Side-chain substitutions in an antibody against toxin CcdB

The starting design is an antibody Fv, modelled with loops from both chains resting on the loops and strands of CcdB, a toxin from Enterobacteriaceae.

Target sequence: MQFHIYRNGSKNKNYPYLVDVQSNLVDLLTTRVVIPLVHASYVQAKLAERICPIIEIEGESFILMTHEMASVDAAILREEVGSALPWRAEIKGAIDFLFDGF

Starting design: VH: QVQLQQSGPRLVRPSQTLSLTCAISGDSITSRLISWSWIRQSPSRGLEWLGRTYYRLLWKNDYAVSVKSRITVNPDTSRNQFTLQLNSVTPEDTALYYCARGEHPPFGAITYFDYWGQGTLVTVSS VL: QSALTQPASVSGSPGQSITISCTGTSSDIGSNDFVSWYQQHPDKAPKVLLYEVSERASGVSSRFSGSKSGNTASLTISGLQAEDQADYHCSSSVFLIGLVFGGGTKLTVL

Computed backbone of the complex, before any changes:
């Protein structure tokens, strides 16, 4: 479901969560387009805030790595852990900036 | 059957650009879950990963810090190949150069290199 | 220099077991399980033996096994054979940076 946050089913523990950004009206049988989250404590370098907005899950800050957007097998989207709807405007703005530059 | 075939000059003069090509058969350079790397080997430094190129939604590159200022890895989808360019070479760049295919799932790291080219010994000398 | 430390050489007799160590840091081996091992015979490209610490690549004998504790990964070869004489390399992913190799270990059989 678009803007749902899922536990990452892949083996890379450095990306604990994935945000589904694909429209619920676009039904692809086996894949979803997602953006990975990285805990803010792992990143020391300044990132472009317009491309990598910060979202919060249960009081912890995560960086949305918009430039690492990928299509993945829906099977790696494990249990839902929350919603990114409160940051919908920031996420859409980051996606627009990645593709359009504004 | 995946095969990687390397080509390029074996002698390069100091300050010039080292250029190598890796042609891919049995797989596509745009394959999901795959990345394409250059690795070199010398007696003094052993194996060194230099950089990679891979396609997800866009073409992406990662380069080793030690060569980041001098290296470019370019894909060529029409020929199903990728190239290494290493600028401003010195005798310290003399090594056996390999291209390699790596497993690189989305949000995973490269776990291993399963197919390697035949190797190209490049000598940097006047 | 190499971020991963291996002994320069090890030796053993046919039929024995030997272990090769690969020591890194909390930023590589200590932070993830993306450790691989490669065998390299003279004048040949490296061939993957193990990945993800302990998973054997297709066609690799069960005589090769791997483990990890803290910042150190280990390759164990049991039932040593003459054809096991080769160079052995470890590698690890480094988050947001790329990949590093160990300095290599020459295994002599006999």
């Amino acid at each position: 479901m678009q803007f749902h946050i899922y536990r990452n089913g892949s083996k890379n523990k450095n990306y604990p969560y994935l945000v589904d950004v694909q429209s619920n009206l676009v039904d692809l049988l086996t894949t979803r387009v997602v953006i990975p989250l990285v805990h803010a404590s792992y990143v020391q370098a300044k990132l472009a805030e317009r491309i990598c907005p910060i979202i919060e899950i249960e009081g912890e800050s995560f960086i949305l790595m918009t430039h690492e957007m990928a299509s993945v097998d829906a099977a790696i989207l494990r249990e839902e852990v929350g919603s990114a709807l409160p940051w919908r405007a920031e996420i859409k703005g980051a996606i627009d900036f990645l593709f359009d530059g504004f | 059957q995946v095969q990687l075939q390397q080509s390029g000059p074996r002698l390069v003069r100091p300050s010039q650009t080292l250029s190598l090509t890796c042609a891919i058969s049995g797989d596509s350079i745009t394959s999901r879950l795959i990345s394409w790397s250059w690795i070199r080997q010398s007696p003094s430094r052993g194996l060194e990963w230099l950089g990679r190129t891979y396609y997800r939604l866009l073409w992406k590159n990662d380069y080793a810090v030690s060569v980041k200022s001098r290296i470019t890895v370019n894909p060529d989808t029409s020929r199903n190949q990728f190239t290494l360019q290493l600028n401003s070479v010195t005798p310290e760049d003399t090594a056996l150069y390999y291209c390699a295919r790596g497993e690189h799932p989305p949000f995973g790291a490269i776990t291993y290199f399963d197919y390697w080219g035949q190797g190209t010994l490049v000598t940097v000398s006047s | 220099q190499s971020a991963l430390t291996q002994p320069a050489s090890v030796s053993g007799s046919p039929g024995q077991s030997i272990t090769i160590s690969c020591t890194g840091t909390s930023s590589d081996i200590g932070s993830n399980d993306f450790v691989s091992w490669y065998q390299q015979h003279p004048d040949k490209a490296p061939k993957v033996l193990l990945y993800e610490v302990s998973e054997r690549a297709s066609g690799v004998s069960s005589r090769f096994s791997g483990s990890k504790s803290g910042n150190t990964a280990s390759l164990t070869i049991s039932g040593l054979q003459a054809e096991d004489q080769a160079d052995y390399h470890c590698s690890s992913s480094v988050f947001l940076i790329g990949l590093v190799f160990g300095g290599g270990t020459k295994l002599t059989v006999l």

Binder residues carry H: for the heavy chain or L: for the light chain, and target residues have no prefix. Numbering runs sequentially along each chain. All structures and binding effects here are computed, and none is an experimental measurement.

H:Phe107 sits in a hydrophobic patch formed by Tyr15, Leu18, Val34, Pro36, Ala70 and Val72, while H:Leu57 leans on Met69 and Ala70. In the light chain, L:Phe34 and L:Phe95 lie against the loop running from Lys11 to Tyr15, and L:Asp33 and L:Glu52 form salt bridges with Lys13 and Lys11, respectively. Each round makes one substitution in the template, meaning the best design so far.

1. What does H:Arg56Asn do in CDR-H2? Predicted affinity rises sharply, and the variant becomes the template. The arginine has no lasting contact with CcdB, whereas the asparagine rests on Ala70 and hydrogen-bonds to the Ser71 backbone. Its neighbour H:Leu57 also gains contact with Ser71. A short, neutral amide probably fits against this strand more easily than a long, charged side chain.

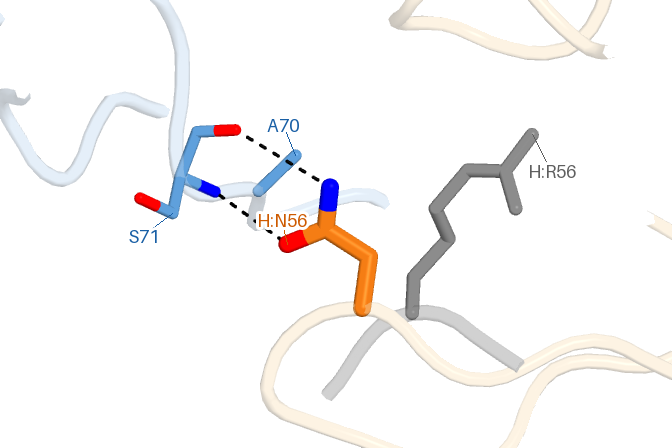
H:Arg56Asn beside Ala70 and Ser71, with the old side chain in gray, the new one in orange and target residues in blue. These views use one predicted model apiece and draw its polar contacts as dashes; some don't hold up in repeat predictions, and the text doesn't count them.

2. How does L:Phe95Ser fare in CDR-L3? The predicted effect is negative, so the template keeps phenylalanine. The ring covers Asn14, Tyr15 and Val38, while serine makes only a hydrogen bond from its backbone to Asn14. New contacts from L:Leu96 to Asn14 and from the H:Phe107 backbone to Ser10 apparently cannot replace that packing.

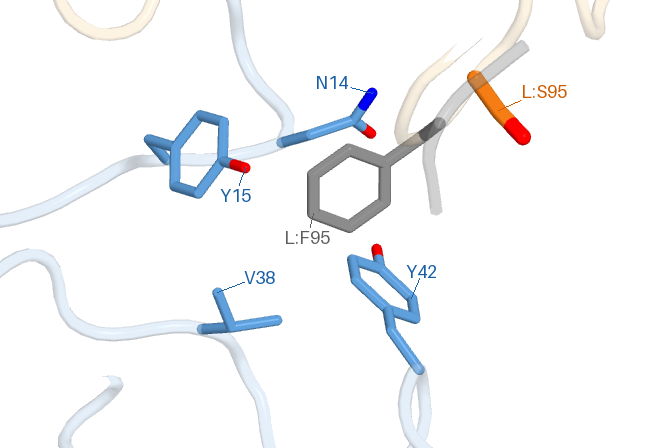
L:Phe95Ser with Asn14, Tyr15, Val38 and Tyr42.

3. What happens with L:Phe34Thr in CDR-L1? The variant is expected to be a weaker binder and is set aside. In the template, the ring lies against Lys11 and Asn12, but the smaller threonine finds no regular partner. L:Phe95 also trades Tyr15 and Val38 for Tyr42, suggesting that the ring at L:34 helps seat other parts of the light chain.

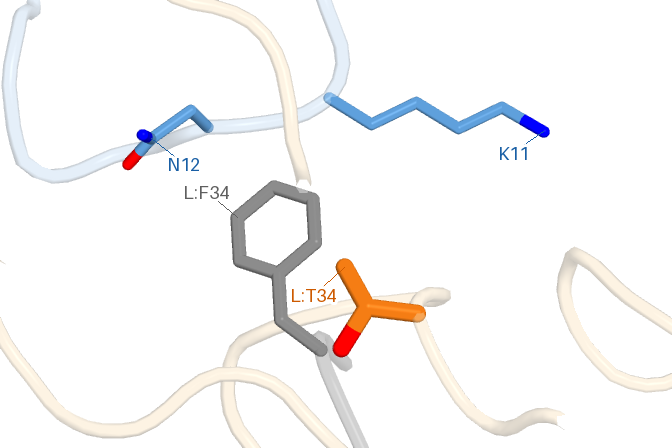
L:Phe34Thr next to Lys11 and Asn12.

4. What is the effect of H:Lys60Val in CDR-H2? Predicted affinity falls, and lysine stays. In the template it donates a hydrogen bond to the Met69 backbone. Valine is short, has no side-chain donor and makes no persistent contact, so the missing bond is a likely cause.

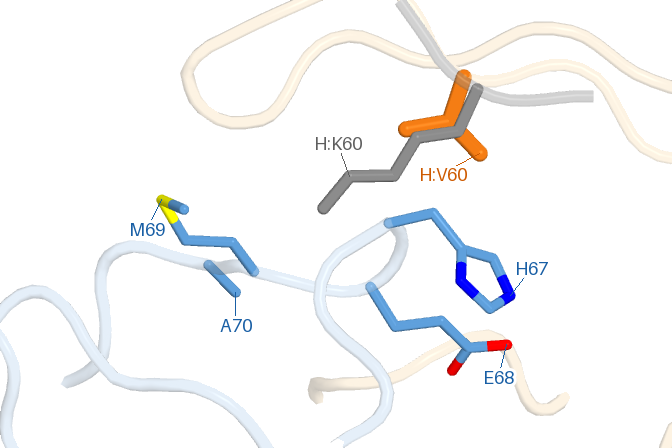
H:Lys60Val alongside His67, Glu68, Met69 and Ala70.

5. How does the design respond to H:Phe107Ser in CDR-H3? It is far less likely to bind, by the model, and the substitution is dropped. Phenylalanine fills the hydrophobic patch around Leu18, Val34 and Pro36. With serine, the model cannot place the binder reliably, so there are no new contacts to interpret. A small polar group presumably leaves too much of the patch uncovered.

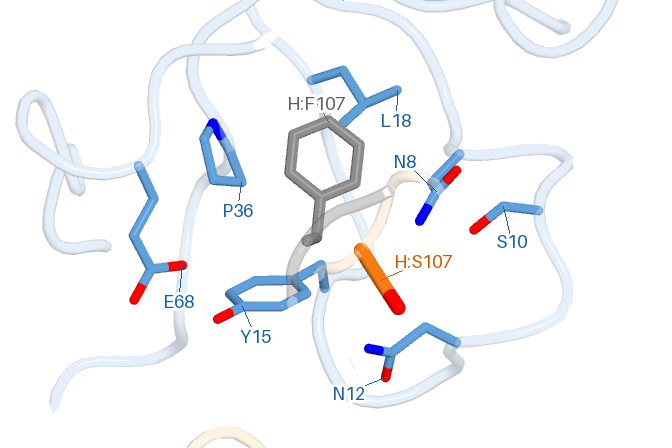
H:Phe107Ser laid onto the template's pose, with target residues including Tyr15, Leu18 and Pro36.

6. What does a negative charge do in L:Phe95Glu? The modelled interface deteriorates severely, and the template stands. Glutamate only grazes Asn14, giving up the ring's hold on Tyr15 and Val38. The binder shifts, losing the salt bridge from L:Glu52 to Lys11 and the contact from H:Leu58 to Phe99, although the H:Phe107 backbone gains bonds to Asn8 and Ser10. A carboxylate seems poorly suited to this partly nonpolar surface.

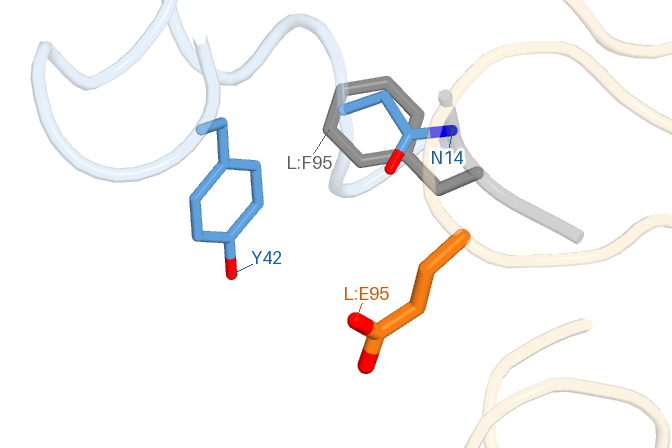
L:Phe95Glu near Asn14 and Tyr42, with the old binder laid onto the new pose.

7. And what about H:Lys60Leu? The predicted effect is negative, so lysine is retained. Leucine brushes His67 and cannot reproduce the side-chain bond to Met69. Nearby, H:Asn56 switches its hydrogen bond from the Ser71 backbone to that of Met69, and H:Leu57 leaves Ser71. Together with valine, this suggests that the position benefits from a long hydrogen-bond donor.

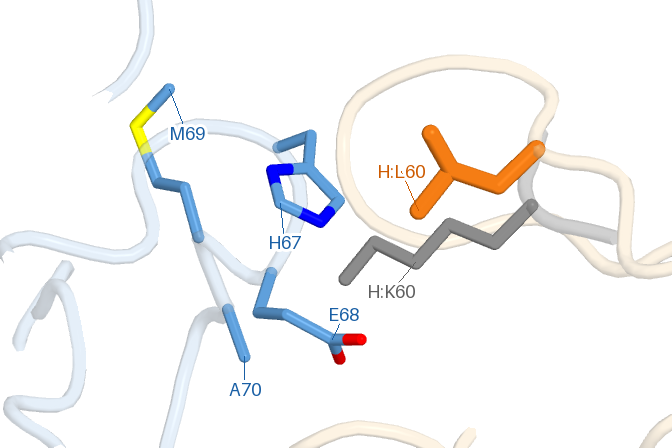
H:Lys60Leu alongside His67, Glu68, Met69 and Ala70.

8. What comes of H:Pro105Glu in CDR-H3? The variant is expected to be a stronger binder and takes over as the template. Proline makes no consistent contact, whereas glutamate lies against Asn12 and hydrogen-bonds to it, a natural pairing for a carboxylate and an amide. H:Phe107 also reaches Ile76. These gains appear to outweigh losses in CDR-H2, where H:Asn56 gives up its Ser71 bond and H:Leu57 leaves Val33 and Ser71.

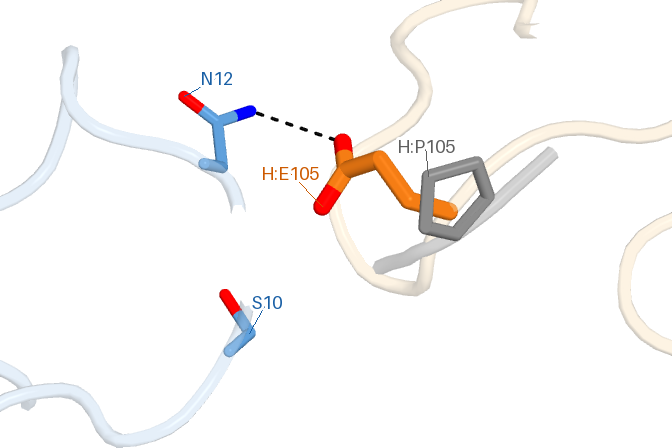
H:Pro105Glu beside Ser10 and Asn12.

9. How does an aliphatic side chain fare in L:Phe95Leu? Predicted affinity is about the same, and the template is unchanged. Leucine keeps Asn14 and Tyr15 and meets Tyr42 in place of Val38, while L:Asn32 gains a hydrogen bond to Asn12. Set beside serine and glutamate, this suggests that hydrophobic bulk matters more here than aromaticity.

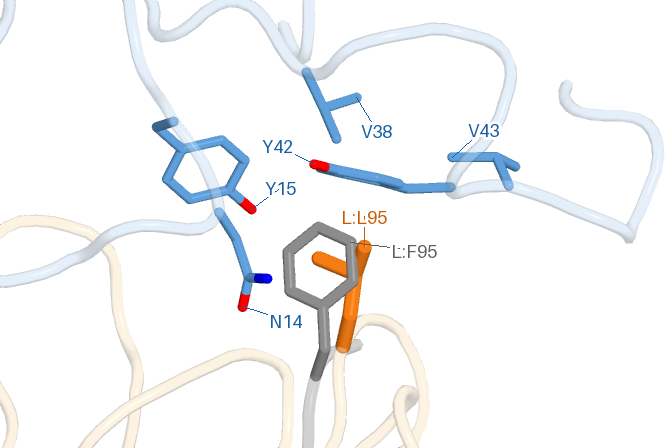
L:Phe95Leu among Asn14, Tyr15, Val38, Tyr42 and Val43.

10. What does the larger ring of H:Phe107Trp do? Predicted affinity falls steeply, so phenylalanine remains. Tryptophan touches the same hydrophobic residues and adds hydrogen bonds involving Asn12 and Glu68, and CDR-H2 regains Val33 and Ser71. However, H:Glu105 loses its bond to Asn12, and H:Leu58 loses Leu98. The contacts alone do not explain so large a drop, but the indole may be too bulky to fit comfortably.

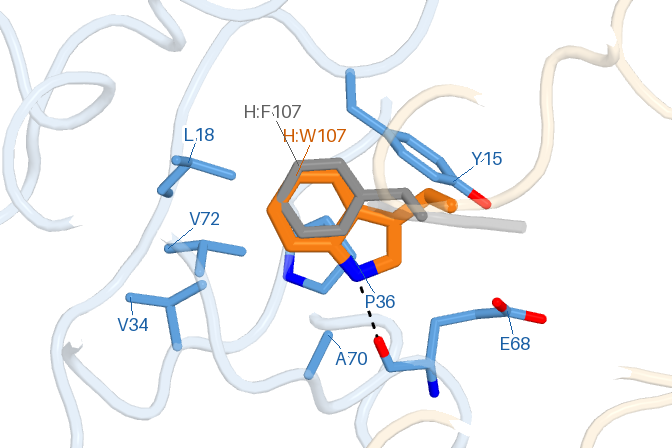
H:Phe107Trp among Tyr15, Leu18, Val34, Pro36, Glu68, Ala70 and Val72.

11. What follows from H:Arg32Ser in CDR-H1? The predicted effect is neutral, and the template keeps arginine. Its hydrogen bond to the Ser71 backbone disappears, and serine puts nothing lasting in its place. The bond may be worth little once the cost of immobilising a flexible arginine is paid.

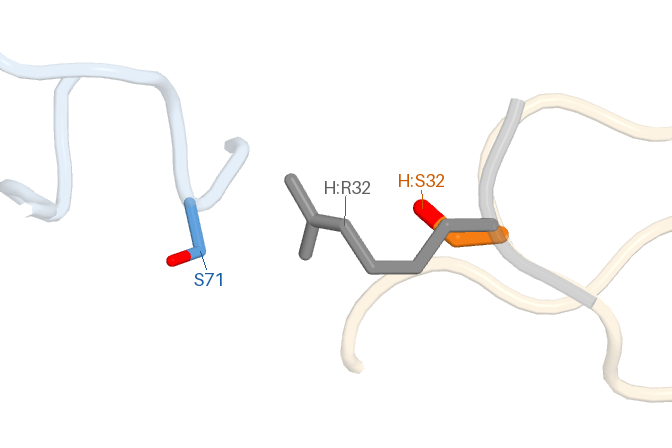
H:Arg32Ser next to Ser71.

12. How does L:Ser31Ile play out in CDR-L1? The variant is about as likely to bind, by the model, and is not carried forward. Both side chains merely skim Lys13 and Asn14. The added hydrophobic bulk seems to find little to bury against at this polar edge.

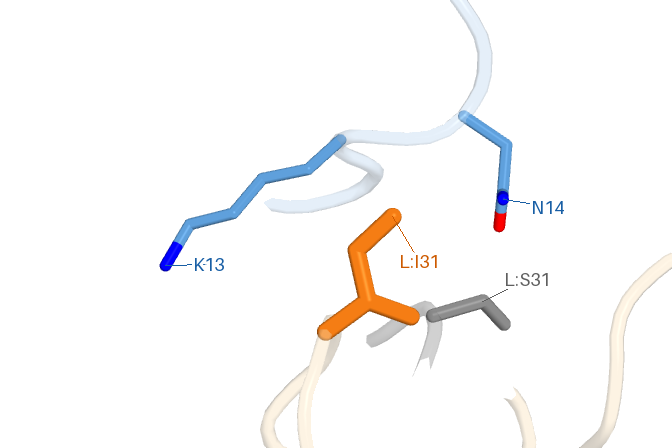
L:Ser31Ile near Lys13 and Asn14.

13. What happens with H:Leu57Asp in CDR-H2? The variant is expected to be a much weaker binder, and leucine stays. In the template, leucine rests against Met69, while the aspartate variant yields no trustworthy binding arrangement. A plausible reason is the cost of stripping water from a charge next to a nonpolar methionine.

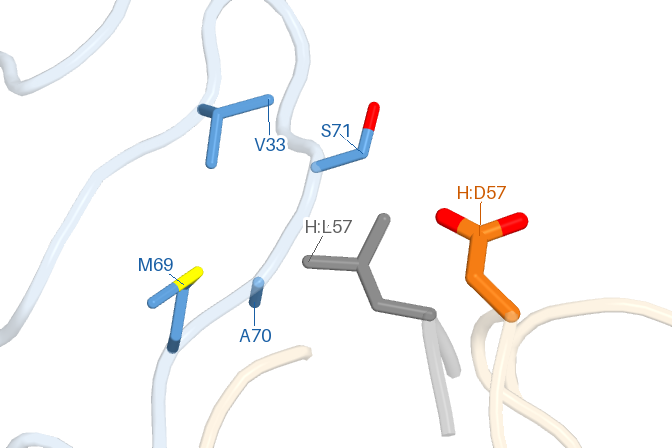
H:Leu57Asp laid onto the template's pose, with Val33, Met69, Ala70 and Ser71.

14. What does a shorter, neutral side chain do in H:Glu105Asn? The predicted effect is strongly negative, so glutamate is kept. Asparagine hardly reaches Asn12 and loses the hydrogen bond to it. H:Asn56 recovers its Ser71 bond without rescuing the design. Glutamate's length, its charge or both probably matter, but this substitution cannot separate them.

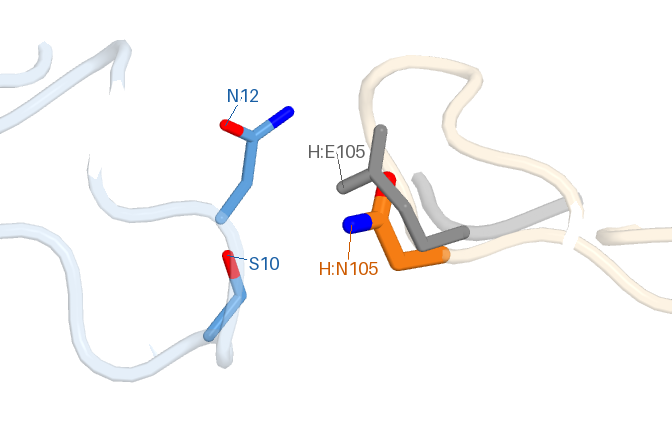
H:Glu105Asn beside Ser10 and Asn12.

15. How does H:Leu58Phe fare in CDR-H2? The modelled interface improves, and the variant becomes the template. Leucine touches Leu98 and Phe99 on a target helix, whereas phenylalanine touches only Phe99. H:Asn56 regains its Ser71 bond and H:Leu57 returns to Val33 and Ser71, while H:Arg32 loses its own Ser71 bond. The benefit may come from pairing aromatic rings, from a better-seated loop, or from both.

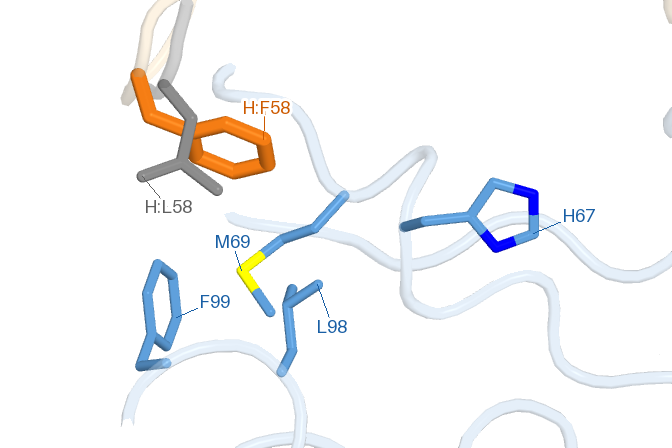
H:Leu58Phe with His67, Met69, Leu98 and Phe99.

16. What does H:Arg32Ser do on this template? Predicted affinity holds roughly level, and arginine stays. Here it only brushes Ser71, Val72 and Asp73, and serine has no stable contact. As in round 11, the side chain appears to contribute little.

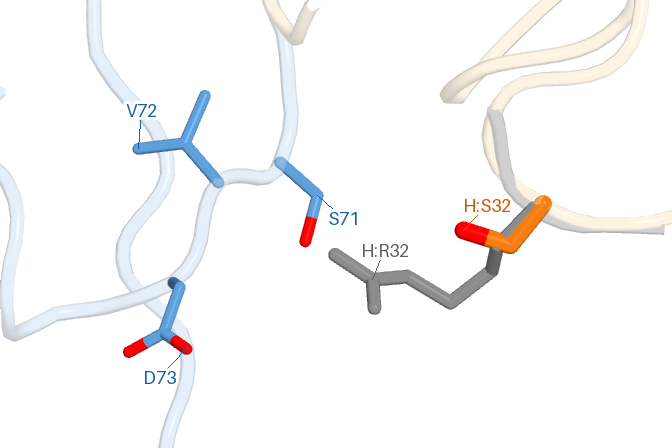
H:Arg32Ser near Ser71, Val72 and Asp73.

The best design overall is the template from round 15, which carries H:Arg56Asn, H:Leu58Phe and H:Pro105Glu. Its interface is modelled with confidence, and it is expected to be a much stronger binder than the starting design.

Final design: VH: QVQLQQSGPRLVRPSQTLSLTCAISGDSITSRLISWSWIRQSPSRGLEWLGRTYYNLFWKNDYAVSVKSRITVNPDTSRNQFTLQLNSVTPEDTALYYCARGEHEPFGAITYFDYWGQGTLVTVSS VL: QSALTQPASVSGSPGQSITISCTGTSSDIGSNDFVSWYQQHPDKAPKVLLYEVSERASGVSSRFSGSKSGNTASLTISGLQAEDQADYHCSSSVFLIGLVFGGGTKLTVL

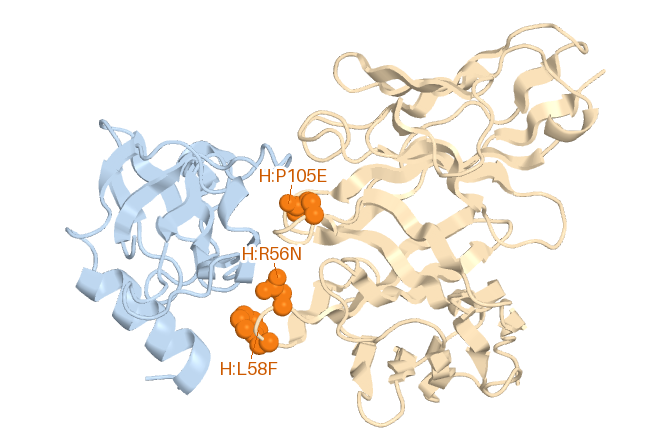
The whole final complex, with CcdB in pale blue, the binder in pale orange and the side chains that differ from the start as orange spheres.

So what does CcdB want from a binder? In CDR-H3, the predictions favor phenylalanine at H:107 to fill the hydrophobic patch and glutamate at H:105 to reach Asn12. In CDR-H2, they favor a compact asparagine at H:56 beside Ala70 and Ser71, a nonpolar leucine at H:57, an aromatic ring at H:58 against Phe99, and lysine at H:60 to bond with the target backbone. In the light chain, they favor phenylalanine over threonine at L:34 and a sizeable hydrophobic residue, phenylalanine or leucine, at L:95. The salt bridges to Lys11 and Lys13 persist in the final model, though no round tests them directly, and H:32 and L:31 are indifferent to the substitutions tried.

The predictions argue against a negative charge at H:57 or L:95, small polar replacements for the rings at H:107, L:34 and L:95, tryptophan at H:107, aliphatic residues at H:60, and asparagine at H:105.